# Antibody Fv variants against a HicB-like antitoxin domain-containing protein

The target was a HicB-like antitoxin of toxin-antitoxin system domain-containing protein.

Target sequence: MQFTVRLEESEEGGYTAQCLELPAAISEGDTKEEALENIKEAIQLVLEVTREQSQVLGEVTKVDVPIA

Starting Fv, numbered sequentially along each chain: VH: EVQLVQSGAEVKKPGASVKVSCKASGIRSITNIIHWVRQAPGQGLEWIGGILTYPGDTFYRRKFQGRVTMTADTSTSTVYMELSSLRSEDTAVYYCARKWLLGGEKKVYWGQGTLVTVSS VL: DVQVTQSPSSLSASVGDRVTITCRSSQSALDSYGKYTLSWYLHKPGKAPQLLIYEASNRASGVPDRFSGSGSGTDFTLTISSLQPEDFATYYCQQSPPISGTFGQGTKVEIK

This is the structural model for those sequences.
């Protein structure tokens, strides 16, 4: 599964990564590659927290959303 | 190296509140979960709750709902747990812990523990 | 809240014995990635808990082969194949999805 990540260089010379689809997922790294690797854990965590917080009653299904 | 360093021991009277801090170092993610666990003398480990450090969502064991408040300060990488309306049975060592898997390696990092004593 | 029950509460055993501890959770321990969020810890007084087994059956780094975990769904087992003098401790199972962390009540293993 792929996610869109915004990278920004910090004033201290490192990088901050934030997932655009899951804005609560934020990480840092000294290089772009490190920040991109570190965001994977944050994304996984946010997904698991969201799923666990959902007290789903009834049917769960998936839909495709076409993006123009 | 990941480290969790907690604030020092506290002595409180019944009915008071205590706030324990847990400072994380060596963690590069802004978004983390920090859990709190306690052990009273002669008792087992008891999970209290946890906090998603950004944006700050909390999840408490039902037993503690209404008495516990957890907060996070991402600028200092510090989490706080406040327990109110203290009773003698709240005497325990309180631990913060971080549990997450990265790169296929599962690790749990524990703070050193904070003794909270509730006595008249 | 998830309920987690261990059995037995305590046991006495000799060095070399096979020891079995069971854990039952009130809810399935299966997470969204198909992994069991069930861990086993060893705990001695004055020390932080030591992770032994994660994801029901995986040994943590540095844990001897005599420790093994098994089970699925709601029922799990920790086995010590040949008990050693350093293994007397209290053992805990924990069901710990990301936003929960319920411990069993513990099993004290005493060496005769």
């Amino acid at each position: 599964m792929q996610f869109t990540v915004r990278l920004e260089e910090s004033e201290e010379g490192g990088y901050t990564a934030q997932c655009l689809e899951l804005p609560a997922a934020i990480s840092e790294g000294d290089t772009k590659e490190e920040a991109l690797e570190n965001i994977k854990e944050a994304i996984q965590l946010v997904l698991e927290v969201t799923r666990e917080q959902s007290q789903v009653l009834g049917e769960v299904t998936k839909v495709d959303v076409p993006i123009a | 190296e990941v480290q969790l360093v907690q604030s020092g021991a506290e002595v409180k009277k019944p009915g008071a509140s205590v706030k324990v801090s847990c400072k994380a170092s060596g963690i590069r993610s802004i978004t983390n979960i920090i859990h709190w666990v306690r052990q009273a003398p002669g008792q087992g480990l008891e999970w209290i709750g946890g906090i998603l450090t950004y944006p700050g969502d909390t999840f408490y064991r039902r037993k503690f709902q209404g008495r516990v408040t957890m907060t996070a300060d991402t600028s200092t990488s510090t989490v706080y747990m406040e327990l109110s309306s203290l009773r003698s049975e709240d005497t325990a060592v309180y631990y913060c812990a971080r549990k997450w898997l990265l790169g296929g390696e599962k690790k749990v990092y524990w703070g050193q523990g904070t003794l909270v004593t509730v006595s008249s | 809240d998830v309920q987690v029950t261990q059995s037995p509460s305590s046991l006495s055993a000799s060095v070399g014995d096979r020891v079995t501890i069971t854990c039952r959770s009130s809810q399935s321990a299966l997470d969204s990635y198909g992994k069991y969020t069930l861990s086993w810890y060893l705990h001695k007084p004055g020390k932080a808990p030591q992770l032994l087994i994660y994801e029901a059956s995986n040994r943590a780094s540095g844990v001897p082969d005599r420790f093994s975990g098994s089970g699925s769904g709601t029922d799990f087992t920790l086995t010590i194949s040949s008990l050693q003098p350093e293994d007397f401790a209290t053992y805990y199972c924990q069901q710990s999805p990301p936003i929960s962390g319920t411990f069993g009540q513990g099993t004290k293993v005493e060496i005769k």

All structures and binding effects described here were predicted by computation, not measured in a laboratory.

## 1. VH N32->Y

After VH N32->Y, the binder showed a predicted gain in affinity over the starting design. In CDR-H1, the asparagine only grazed target L45, and the tyrosine did no more than that, so the contacts did not explain the gain. This variant became the template, the best design so far and the one on which the next substitution was made.

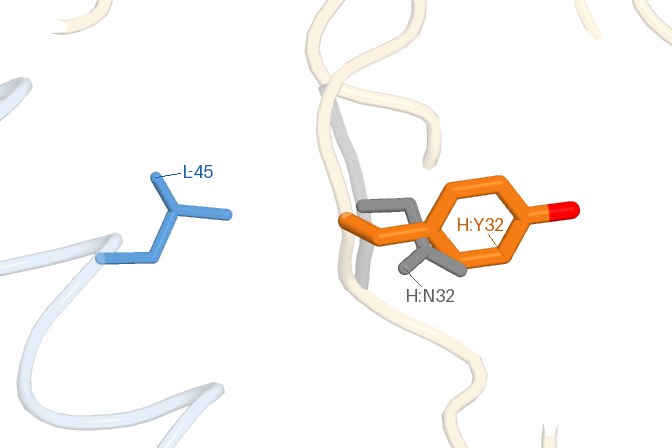
VH N32->Y beside target L45, with the old side chain in gray, the new one in orange and the target in blue. Throughout, dashed lines are the polar contacts of just the one model drawn; the discussion ignores those that don't recur across predictions.

## 2. VL I99->H

When VL I99->H was introduced, the modelled complex was weaker. In the template, this CDR-L3 isoleucine lay against target V49, E52 and Q53, and its backbone hydrogen-bonded to E52. Histidine kept only the packing with E52, while VH T31 picked up a contact with target A42. The flat, polar ring probably fitted this stretch of helix less well than a branched aliphatic side chain. The template kept I99.

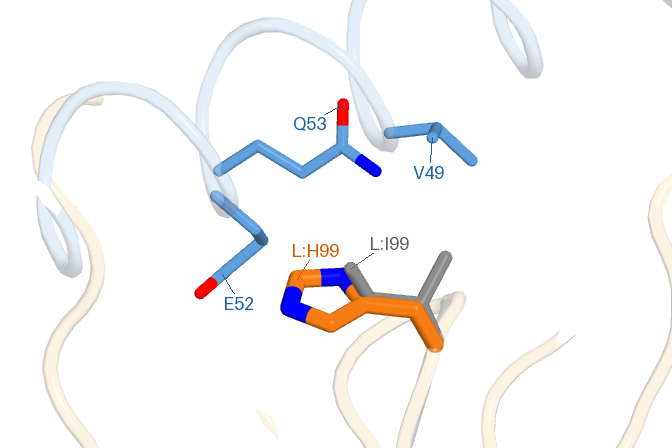
VL I99->H with target V49, E52 and Q53.

## 3. VH Y54->F

The VH Y54->F variant looked like a wash in predicted affinity. Both aromatic rings reached from CDR-H2 to rest on target A24 and I26. Phenylalanine differs only in lacking the hydroxyl, which suggested that this group contributed little here. The template was unchanged.

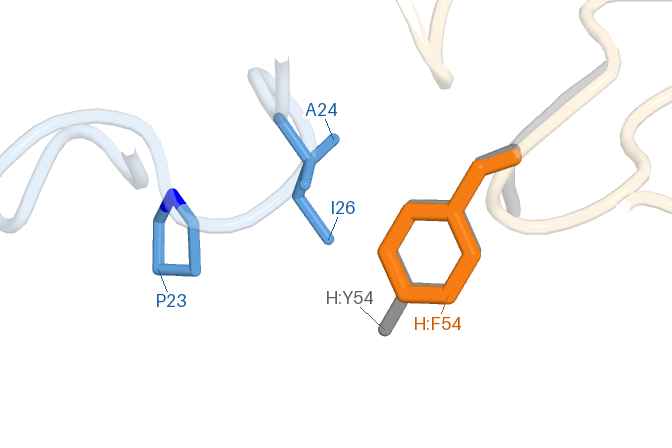
VH Y54->F with target P23, A24 and I26.

## 4. VH T31->F

VH T31->F was evaluated, and this binder was predicted to bind far more weakly than the template. The CDR-H1 threonine had touched target A24, hydrogen-bonded to the backbone of A24 and I26, and paired its own backbone with that of I26. The phenylalanine variant could not be placed reliably, so its contacts were unknown. A bulky ring with no hydroxyl plausibly could neither fit the site nor replace the side-chain bonds. T31 stayed.

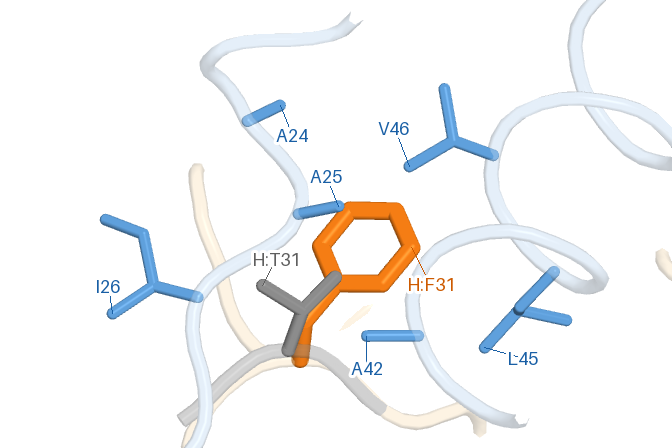
VH T31->F among target A24, A25, I26, A42, L45 and V46.

## 5. VL P98->A

After VL P98->A, computed affinity rose above that of the template. The CDR-L3 proline had sat against target E48. Alanine preserved that contact and added a hydrogen bond from its backbone to target E52, although VH S29 lost its bond to the backbone of target I26. Unlike proline, alanine has a backbone NH to offer a carboxylate, which may account for the gain. The substitution was carried forward.

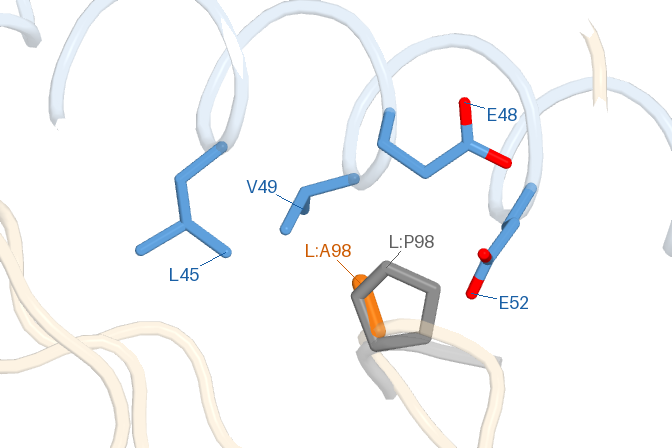
VL P98->A with target L45, E48, V49 and E52.

## 6. VH W100->R

With VH W100->R in place, the predicted complex was tighter. The large CDR-H3 tryptophan had made only glancing contact with target E41, whereas arginine formed a salt bridge with it. VH T31 also gained packing against target A25. A long, positively charged side chain seemed a better partner for this acidic helix residue than an aromatic ring. R100 joined the template.

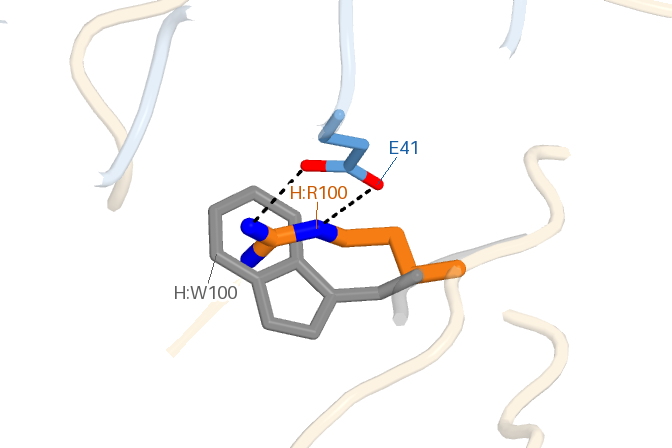
VH W100->R beside target E41.

## 7. VH T31->V

The VH T31->V variant looked like a large step backward in predicted binding. Valine nestled against target A25 and A42 but made none of the threonine's hydrogen bonds to target A24 and I26. Nearby, VH R28 and I30 lost their packing with target E28. New hydrogen bonds from VH S29 to the target I26 backbone and from VH D57 to target Q53 did not compensate.

Valine is close to threonine in size and shape, with a methyl in place of the hydroxyl. Taken with the phenylalanine result, this pointed to the hydroxyl as the feature that mattered. The template retained T31.

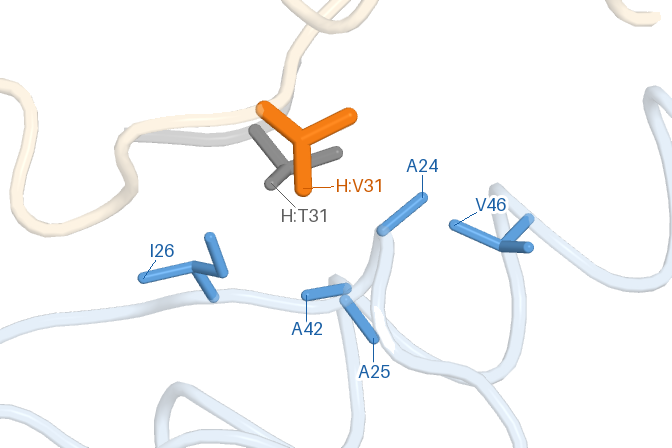
VH T31->V among target A24, A25, I26, A42 and V46.

## 8. VL I99->K

On evaluation, VL I99->K gave a binder expected to bind far more weakly than the template. Lysine kept the isoleucine's contacts with target V49, E52 and Q53, including the backbone hydrogen bond. The losses lay elsewhere: VH L52 came away from target L45, VL S32 from target R51, and VL P97 from target E52. Meanwhile, VH R28 gained a backbone bond to target N38, and VH S29 gained contacts with target I26 and S27.

The contacts at position 99 alone did not explain the drop. A charge beside hydrophobic V49 may have been costly and shifted the interface, consistent with polar histidine also faring worse. The substitution was dropped.

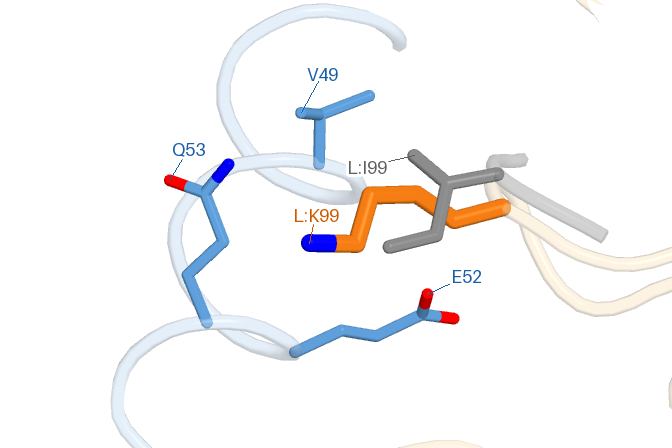
VL I99->K with target V49, E52 and Q53.

## 9. VL S32->L

After VL S32->L, predicted affinity was on a par with the template. The CDR-L1 serine had hydrogen-bonded to target E48 and leaned on R51. Leucine spread across target L47, E48 and R51 and bonded to E48 through its backbone, while VL L30 gained a backbone bond to R51. The broader contact may simply have offset the loss of the serine hydroxyl. The template kept S32.

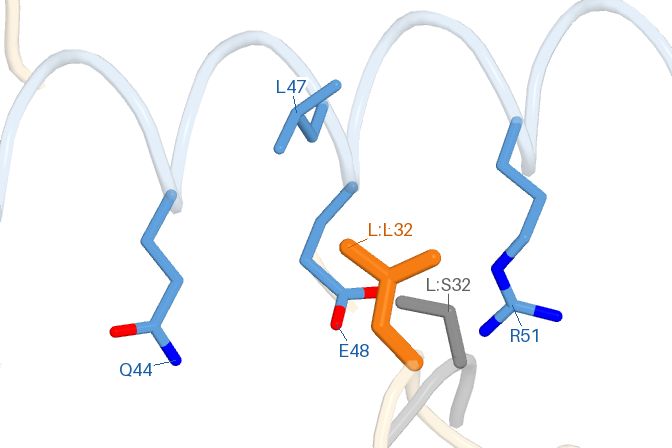
VL S32->L with target Q44, L47, E48 and R51.

## 10. VL L30->I

When VL L30->I was introduced, the modelled complex was about as tight as before. This CDR-L1 leucine had no consistent contact with the target. With isoleucine, the backbone hydrogen-bonded to target R51, and VL Y33 gained a bond to target Q44. Neither bond involved the new side chain, and they brought no evident benefit. The substitution was not kept.

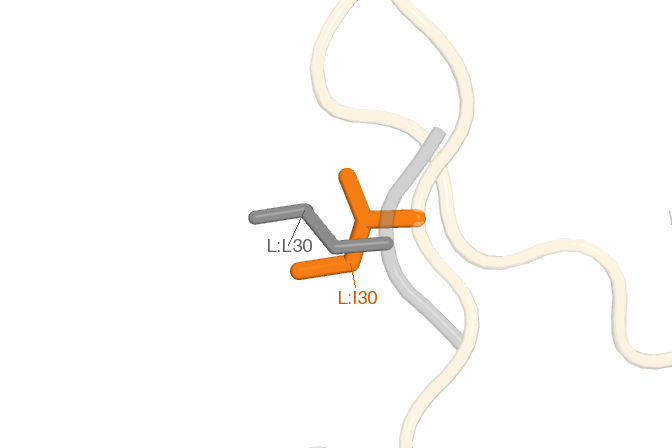
VL L30->I, with no target residue near enough to be drawn.

## 11. VH F59->N

The VH F59->N variant looked like a major setback for computed affinity. The CDR-H2 phenylalanine had covered target V49 and Q53, while asparagine merely brushed E52. The neighbors rearranged: VH L52 moved from target L45 to V49, VL A98 traded its backbone bond to target E52 for packing, and VL I99 lost its packing with E52. VH L102 gained contact with target E41.

A small polar amide probably could not replace the ring's broad nonpolar surface against the helix. F59 remained in the template.

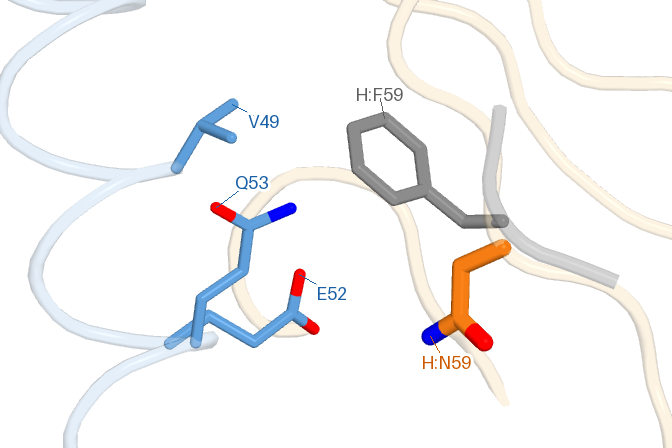
VH F59->N with target V49, E52 and Q53.

## 12. VL P97->Y

VL P97->Y was evaluated, and the binder was predicted to bind more weakly than the template. Proline and tyrosine both rested against target E52, so the contacts offered no clear reason. One possibility was that proline's restricted backbone helped hold CDR-L3 in shape. The template was left as it was.

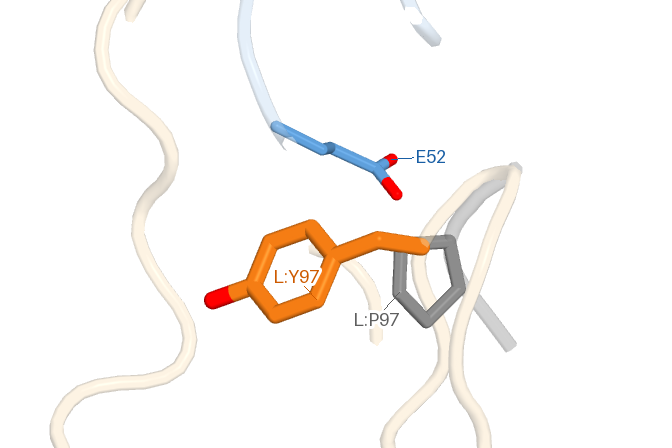
VL P97->Y beside target E52.

## 13. VH Y54->A

After VH Y54->A, the binder showed a predicted loss in affinity relative to the template. Alanine scarcely reached target A24 and gave up the tyrosine's contact with I26. New packing of VH P55 with target A24 and of VH L52 with target V49 did not make up the difference. Since phenylalanine had been tolerated, the ring appeared to be the useful part of this residue. Y54 was retained.

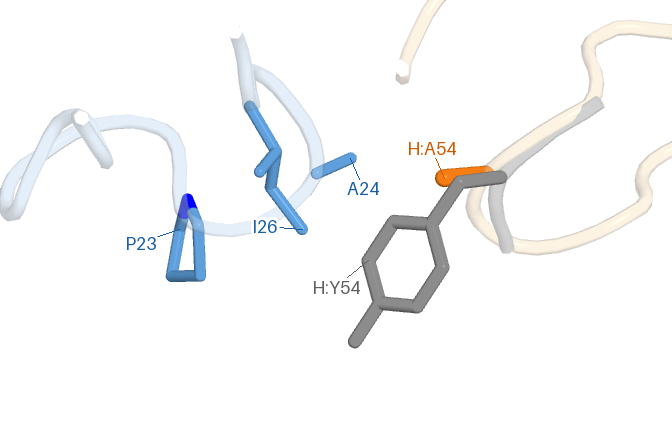
VH Y54->A with target P23, A24 and I26.

## 14. VH R28->Q

When VH R28->Q was introduced, the computed strength of the complex was essentially unchanged. The CDR-H1 arginine had lain along target E28 and G29 and formed salt bridges with E28 and D30. Glutamine instead made a backbone-to-backbone hydrogen bond with target E28 and a hydrogen bond to target N38. One set of polar interactions apparently stood in for the other, so the positive charge seemed dispensable. The template kept R28.

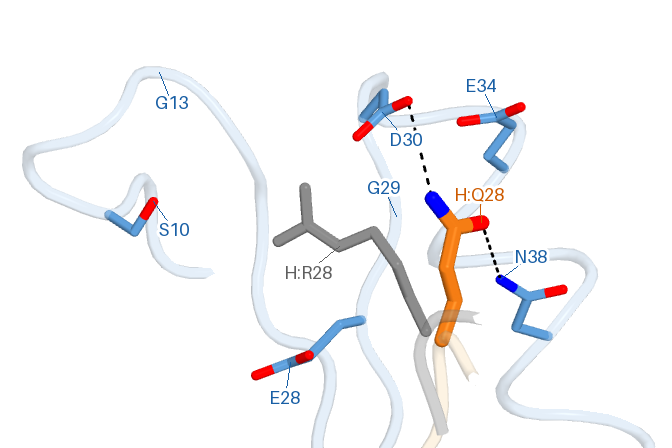
VH R28->Q with nearby target residues, including E28, G29, D30 and N38.

## 15. VL D31->K

The VL D31->K variant looked like a step backward in predicted affinity. The CDR-L1 aspartate had sat close to target E48, another negative charge. Lysine removed that pairing but only lay against E48, without a salt bridge. VH I33 and L52 both lost contact with target L45, and VL S32 lost contact with target R51. New contacts linked VH R28, L52 and L102 to target N38, V49 and Q44, respectively.

The lost packing, particularly around L45, may have outweighed any relief of charge repulsion. D31 stayed.

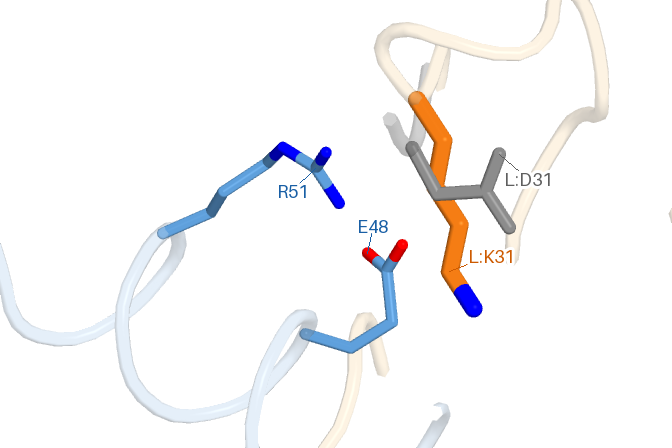
VL D31->K with target E48 and R51.

## 16. VL P97->S

On evaluation, VL P97->S gave weaker modelled binding than the template. Serine replaced the proline's packing against target E52 with a hydrogen bond, and VL I99 lost contact with target Q53. Both a large and a small replacement had now fared worse, which supported the idea that proline shaped the loop. The substitution was set aside.

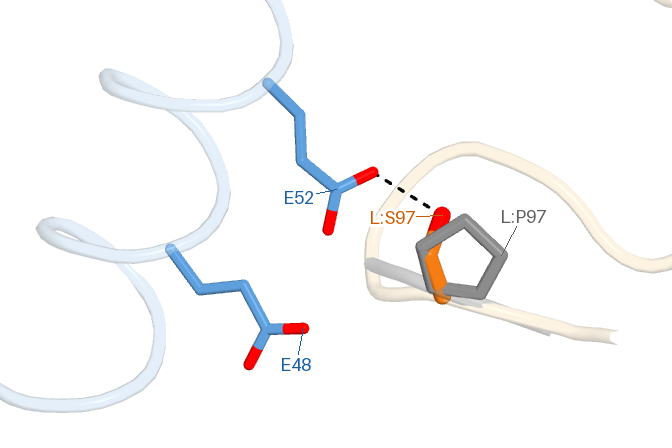
VL P97->S with target E48 and E52.

## 17. VL L30->V

After VL L30->V, expected affinity was level with the template. Neither leucine nor valine held a steady contact with the target. Elsewhere, VL K35 gained a salt bridge with target E48, and VH R100 and L102 gained packing with target E41 and Q44, respectively, while VL S32 slipped off target R51. As with isoleucine, the choice of aliphatic side chain seemed to matter little, and the template was unchanged.

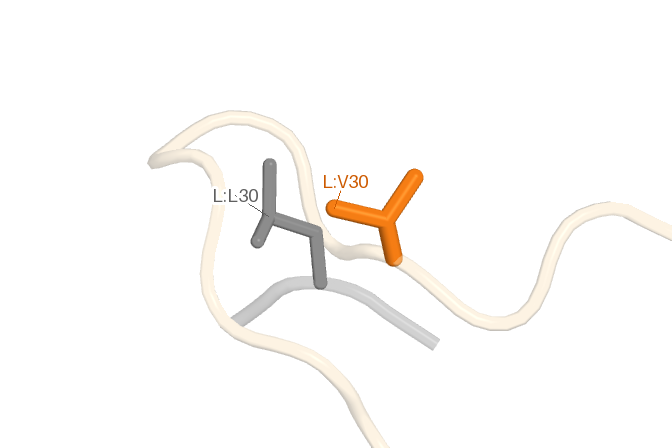
VL L30->V, with no target residue near enough to be drawn.

## The best design

The best design overall was variant 6, carrying VH N32->Y + VH W100->R + VL P98->A. It was predicted to bind far better than the starting Fv, and its interface was modelled with confidence.

Final sequence: VH: EVQLVQSGAEVKKPGASVKVSCKASGIRSITYIIHWVRQAPGQGLEWIGGILTYPGDTFYRRKFQGRVTMTADTSTSTVYMELSSLRSEDTAVYYCARKRLLGGEKKVYWGQGTLVTVSS VL: DVQVTQSPSSLSASVGDRVTITCRSSQSALDSYGKYTLSWYLHKPGKAPQLLIYEASNRASGVPDRFSGSGSGTDFTLTISSLQPEDFATYYCQQSPAISGTFGQGTKVEIK

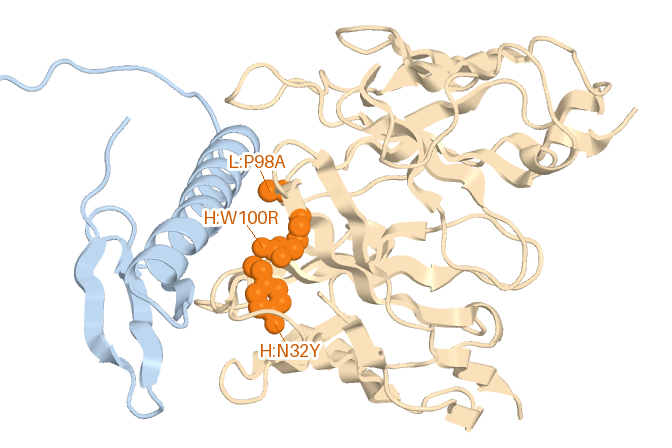
The whole final complex, with the target in pale blue, the binder in pale orange and the side chains that differ from the start as orange spheres.

## What this target wants from a binder

Around target A24 to I26, the predictions favored threonine at VH 31, with its hydroxyl bonded to the target backbone, and an aromatic ring at VH 54. Along the target helix, they favored arginine at VH 100 opposite E41, with hydrophobic VH F59 and VL I99 over V49 and Q53. VH I33 and L52 covered target L45, though neither was varied. In CDR-L3, proline was preferred at VL 97, but alanine, with its free backbone NH, at VL 98. Tyrosine was favored over asparagine at VH 32 for no reason visible in the contacts.

The largest predicted losses came from putting nonpolar residues at VH 31, asparagine at VH 59 or lysine at VL 99. The predictions also argued against histidine at VL 99, removing the ring at VH 54, replacing VL P97 and reversing the charge at VL 31. VH 28, VL 30 and VL 32 tolerated the substitutions tried, but new contacts there brought no predicted gain in affinity.